The target is a GntR family transcriptional regulator from Burkholderia.

Target sequence: MQAHIETMVGRASESRAPRLAQDWRPDFARIRGHVARAIADQIEEAIRAGVFRPGDRLPSQQAIADSLGFHPNTVHAAFREVARRGLIKGFAGRGTLVLDHSLS

Starting nanobody, numbered sequentially along the chain: QVQLQESGGGLVQAGGSLRLSCTTSGFTSGIKIMSWFRQAPGEEREFVGAIIVKTGLTDYADSVKGRFTISRDNAKNTFYLQMNSLKTEDTAVYYCAAKVYDPRRGGRLKEYWGQGTQVTVSS

Computed backbone of the complex, before any changes:
């Protein structure tokens, strides 16, 4: 069955761009109005565009807050909203992972 | 009472350079994002570029990337738009806009706009 995704460069599990997912940041120039909602919308956009795939780890809330200069609570509210939409979930010790939204 | 005042606009030949200034006053809460927009007659206002004040991170519209640069003075009350390699399609009124974070209004950004300065690029 399945060639489990064989990495031809020896990076099988990370070949799905977990490092690209870690580098993603919101487009700050498009943030307007309600900040947490705007960030949440951009995270969903990235998921739908395939920047994050099921099982991928989002950048930490702290990393996003630091890059944008917003308070961590603002980014936390954005993550709660994306989770409410059924797209991500936090896992202790593993960070926030993208869910397989095709199952719903 | 907050104010934004653009200056430095004028007439310049294509291929030339111009530096716009945006002087700020009265902002008791810090400006979070400073942006530049432009509007040609009969067109909608177009994003040019922006800077996150705290981190210095910048972003630009594709049409100006590599030609325009946003910076800030050491006193932190004036923002600049350096415009190089100007083209006739850069002719517009240029506006600076400050976004200030207001956590008391549900975590919204409030926007303040300058009056604009005319840039005319002749061929």

All structures and binding outcomes here are a model's in silico predictions, not measurements.

## Variant 1: G107N

G107N leaves computed binding about the same. In the binder's CDR3 loop, G107 makes a backbone-to-backbone hydrogen bond with target V35. Asparagine keeps it and adds a hydrogen bond to target H34. Elsewhere, binder K54 meets target G69 while binder K32 loses its packing against target F70. With no net gain, the starting sequence remains the working design.

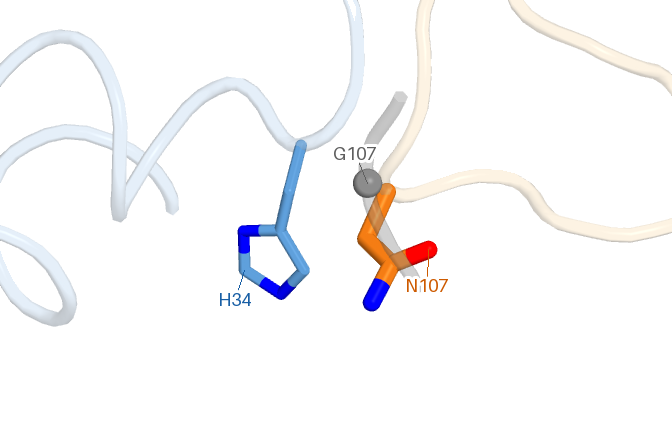
G107N beside target H34, with the old side chain in gray, the new one in orange and the target in blue. Throughout, dashed lines are the polar contacts of just the one model drawn; the text counts only contacts that most of the models share.

## Variant 2: Y101R/L109A

With Y101R/L109A, computed binding goes down sharply. Both original CDR3 residues rest against target F70, and L109 also contacts target I31 and V35. The variant has no reliable pose, plausibly because a charge and a methyl group cover this hydrophobic patch poorly.

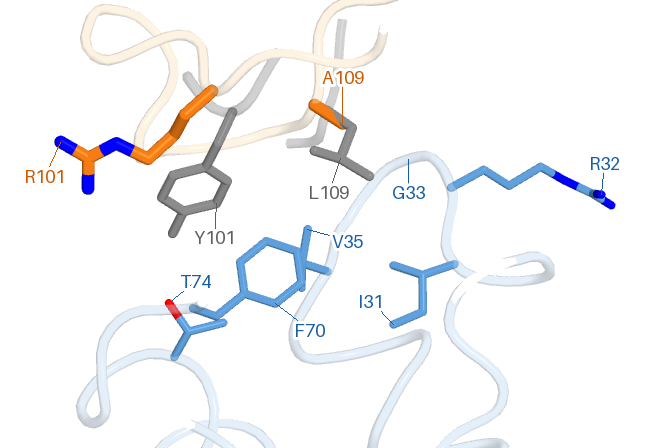
Y101R/L109A laid onto the earlier pose, near target I31, V35 and F70.

## Variant 3: A50W/L57V

A50W/L57V badly underperforms the working design in silico. A50 and L57, in CDR2, both lie against target F28, and the model cannot place the mutated binder with confidence. Tryptophan may overfill the space beside that ring, though the two mutations cannot be separated here.

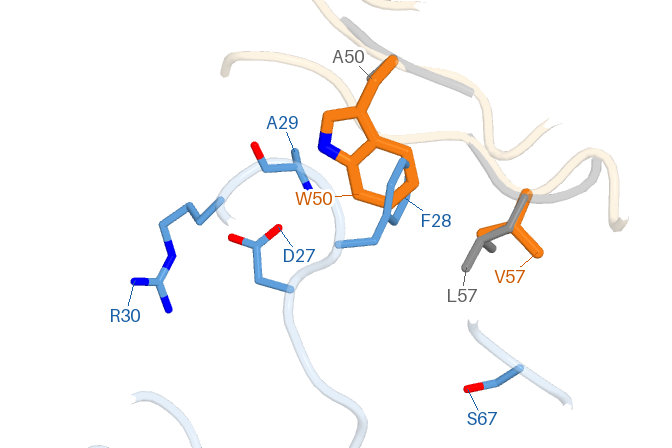
A50W/L57V laid onto the earlier pose, around target F28 and A29.

## Variant 4: K99A

Computed binding goes down with K99A. This CDR3 lysine donates a hydrogen bond to the backbone of target I31, whereas alanine makes no lasting contact. The lysine's reach and polar tip seem to help hold the target loop.

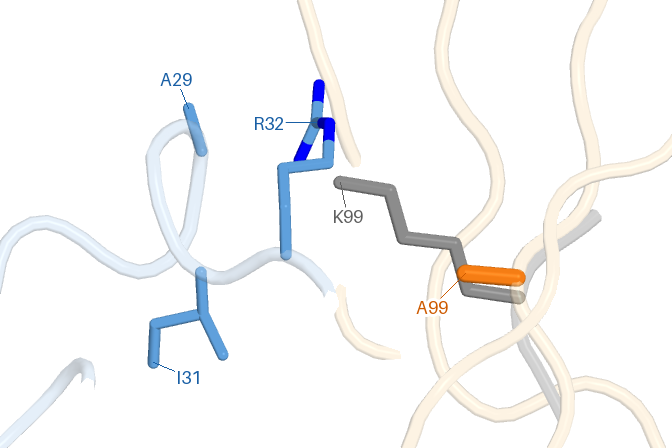
K99A with target A29, I31 and R32.

## Variant 5: R108N/E111Y

R108N/E111Y sends computed binding far down. In CDR3, R108 lies along target G33 and H34, while E111 only grazes target R32. No dependable pose remains. Shortening residue 108, removing an acid near the target's arginine, or both could be responsible.

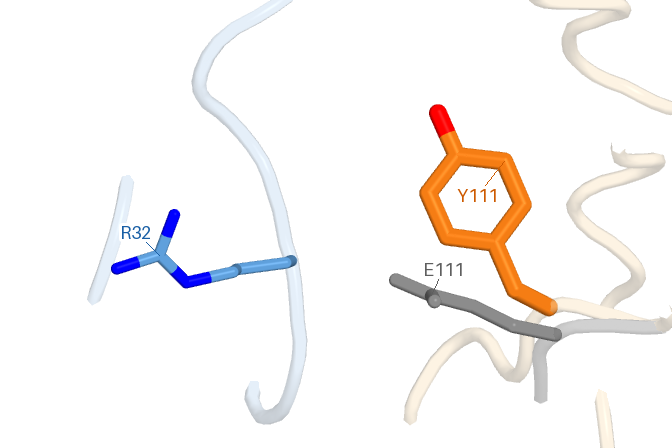
E111Y laid onto the earlier pose, beside target R32.

## Variant 6: L109R

On its own, L109R underperforms by a wide margin in silico. The leucine sits among target I31, V35 and F70, and its backbone hydrogen-bonds to that of target G33. With arginine, the binder's placement becomes uncertain, probably because burying a charge among nonpolar side chains is costly.

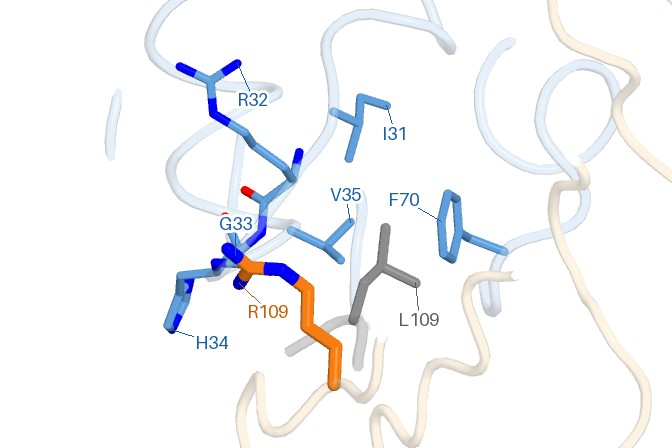
L109R laid onto the earlier pose, among target I31, V35 and F70.

## Variant 7: K99A/G107E

Computed binding drops steeply for K99A/G107E. The original residues hydrogen-bond to the target backbone at I31 and V35, respectively, and the variant yields no trustworthy pose. Since K99A alone costs less, glutamate at 107 appears to add to the damage, at least in this pairing.

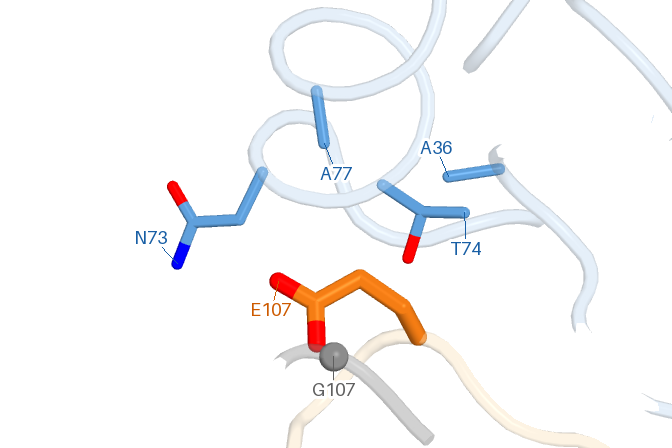
G107E with target A36, N73, T74 and A77.

## Variant 8: G107F/R108Y

G107F/R108Y outperforms the working design in silico. F107 keeps the backbone hydrogen bond with target V35, and Y108 lies over target G33 and H34 as arginine did. These unchanged partners do not explain the gain. Aromatic rings may fit this surface more closely, but neither mutation can be credited alone. Both are carried forward into the working design.

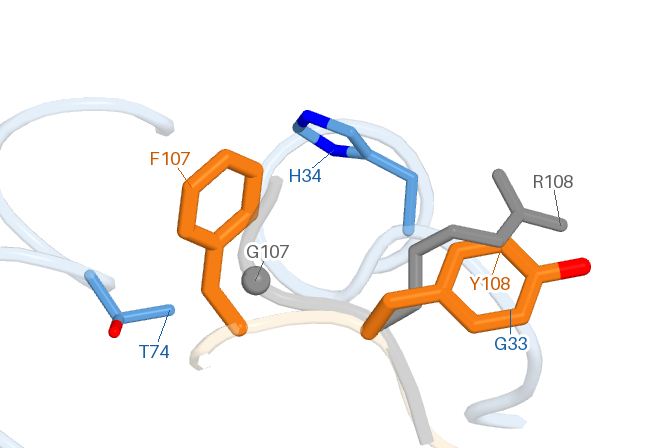
G107F/R108Y with target G33, H34 and T74.

## Variant 9: A50K/E111K

A50K/E111K takes computed binding far below that of the new working design. There, binder E111 forms a salt bridge with target R32, and binder A50 still touches target F28. The variant cannot be placed reliably. One lysine would face a like charge and the other would crowd an aromatic ring, so either could be at fault.

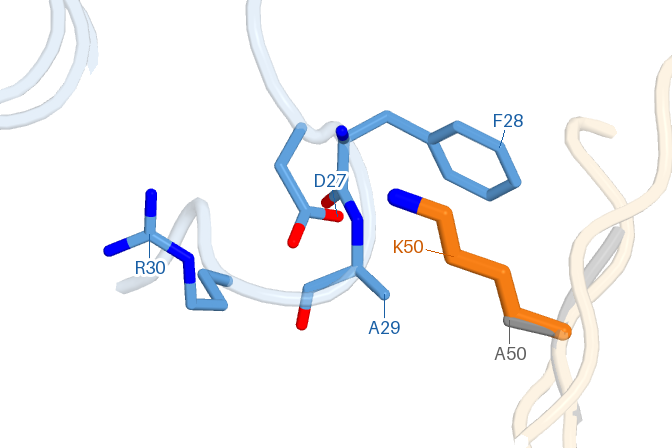
A50K laid onto the earlier pose, near target D27, F28, A29 and R30.

## Variant 10: Y108N/E111Y

In silico, Y108N/E111Y underperforms heavily. It removes both the ring over target G33 and H34 and the acid paired with target R32, leaving no convincing pose. This echoes variant 5, again without separating the two mutations.

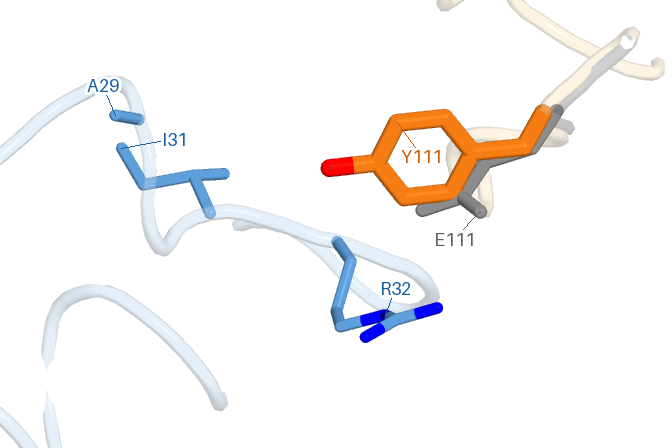
E111Y laid onto the earlier pose, with target A29, I31 and R32.

## Variant 11: K99E/Y101V

Computed binding falls a long way with K99E/Y101V. In the working design, K99 hydrogen-bonds to the target backbone at both A29 and I31, and Y101 leans on target F70. Glutamate cannot donate those bonds and valine has less reach than tyrosine, which may be why the model settles on no clear pose.

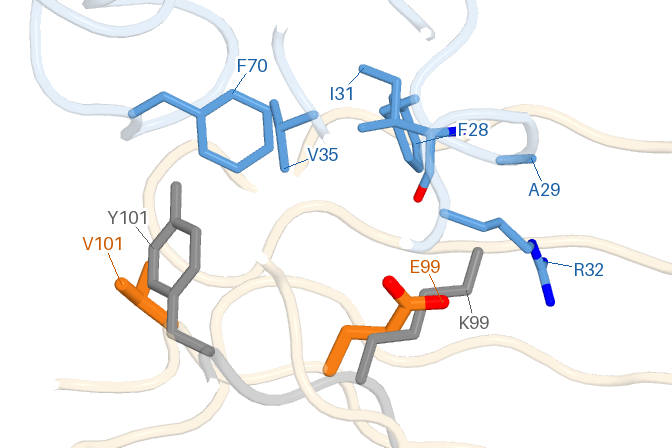
K99E/Y101V with target A29, I31, R32 and F70.

## Variant 12: T55A/Y101W

T55A/Y101W brings computed binding down sharply. T55, in CDR2, only brushes target D66, S67 and G69, and alanine keeps no consistent contact. W101 retains target F70 and also reaches target V35. The contacts offer no clear reason for so large a loss, and touching more residues evidently guarantees nothing.

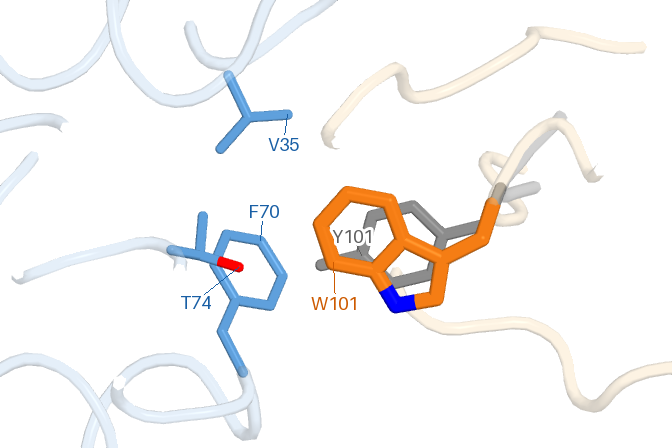
Y101W with target V35, F70 and T74.

## Variant 13: I33F

Computed binding holds roughly steady with I33F. This CDR1 isoleucine contacts target F28, and phenylalanine extends to target I31 and F70 as well. The site seems to have room for a larger hydrophobic group without rewarding it, so the working design keeps I33.

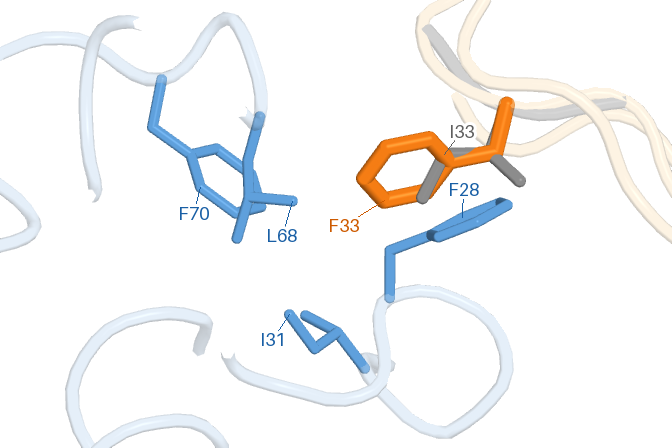
I33F with target F28, I31, L68 and F70.

## Variant 14: F107R/E111I

F107R/E111I greatly underperforms in silico. Isoleucine cannot form the salt bridge with target R32, while arginine could in principle keep the backbone bond to target V35. That casts suspicion on E111I, but with two mutations and no credible pose, the cause stays open.

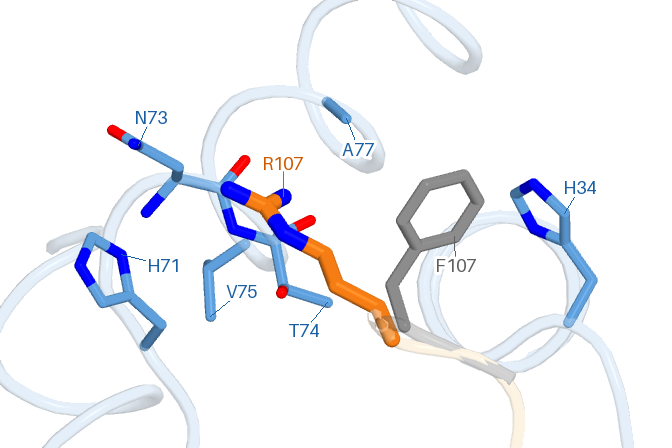
F107R laid onto the earlier pose, near target H34, H71 and T74.

## Variant 15: Y108D

With Y108D, computed binding goes down. Aspartate still meets target G33 and H34, but probably covers them less well than a ring. Elsewhere, binder L57 picks up target R25 and binder Y101 picks up target H71. Binder K99 also ends up near target R32, a like-charge pairing that may contribute to the loss.

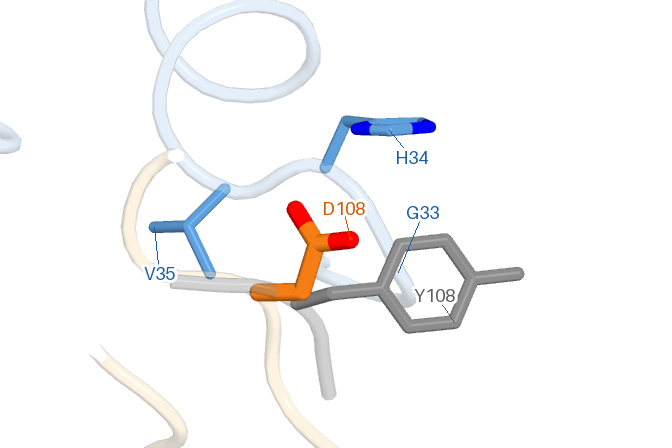
Y108D with target G33, H34 and V35.

## Variant 16: K99P

K99P drives computed binding far down. Proline cannot make lysine's hydrogen bonds to target A29 and I31, and the pose becomes uncertain. The loss is larger than alanine's in the starting design, suggesting that proline's rigid backbone also distorts CDR3.

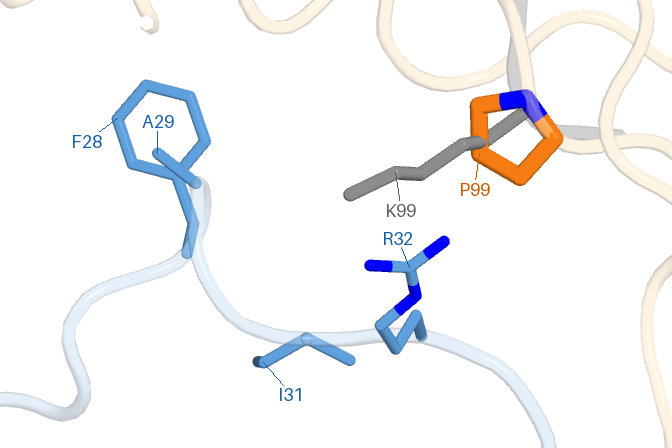
K99P laid onto the earlier pose, near target F28, A29, I31 and R32.

## Variant 17: A50G

A50G underperforms severely in silico. Alanine's methyl group sits against target F28, whereas glycine hardly reaches the ring, and the binder shifts on the target. That single methyl may help seat F28, or glycine may loosen the binder's local backbone.

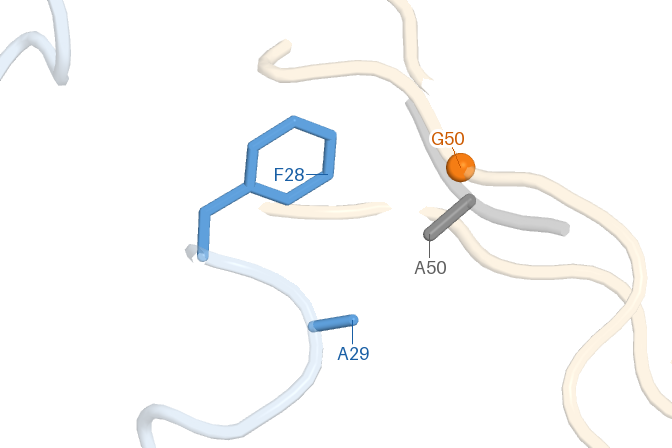
A50G beside target F28 and A29.

## Variant 18: L57G

Computed binding goes up with L57G, which joins the working design. Leucine rests on target F28 and glycine only skims it, so the contacts alone do not explain the gain. Removing the side chain might relieve crowding or let CDR2 adopt a more suitable shape.

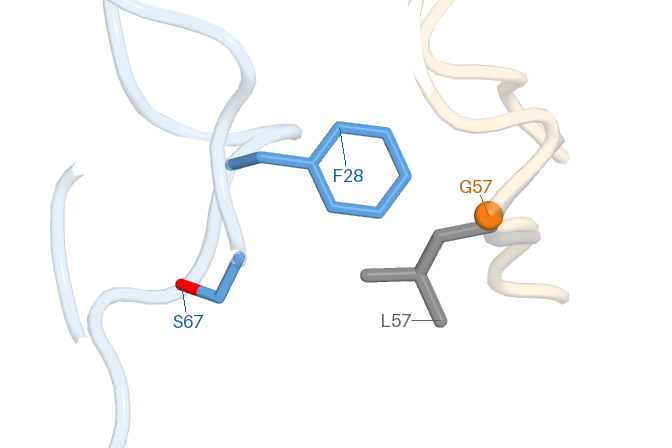
L57G with target F28 and S67.

## What the predictions favor

The best design overall is G107F/R108Y/L57G. It far outperforms the starting nanobody in silico, with moderate confidence in its predicted interface.

Final sequence: QVQLQESGGGLVQAGGSLRLSCTTSGFTSGIKIMSWFRQAPGEEREFVGAIIVKTGGTDYADSVKGRFTISRDNAKNTFYLQMNSLKTEDTAVYYCAAKVYDPRRGFYLKEYWGQGTQVTVSS

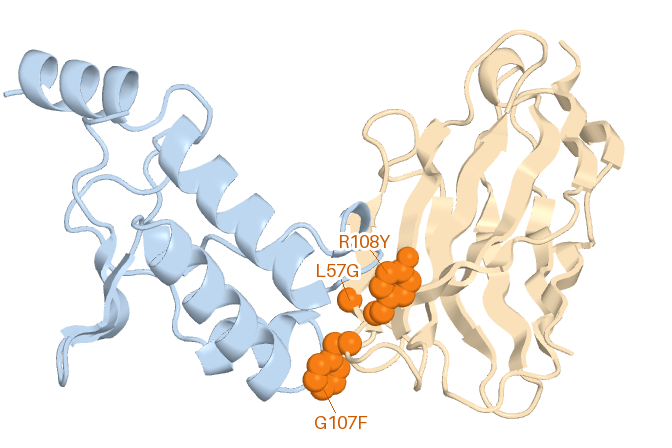
The final complex, with the target in pale blue, the binder in pale orange and the mutated positions 57, 107 and 108 as orange spheres.

The predictions favor a close, mostly nonpolar fit around target F28, supplied by binder I33, A50 and I52, with D59 alongside and framework F47 against target A29. Position 50 does best as alanine: glycine is very costly, as are the pairs containing tryptophan or lysine. Position 33 accepts isoleucine or phenylalanine, while 57 prefers glycine to leucine.

In CDR3, the predictions favor lysine at 99 to hydrogen-bond with the target backbone at A29 and I31, and leucine at 109 against target I31 and V35. An aromatic pair does best at 107 and 108. In the final design, F107 bonds through its backbone to target V35 and also contacts target H71 and T74, while Y108 covers target G33 and H34. E111, which pairs with target R32, and Y101 both look worth keeping, although each is only ever mutated together with another residue.

For computed binding, the changes to avoid are a positive charge at 109, aspartate at 108, loss of the lysine at 99, and any departure from alanine's size at 50.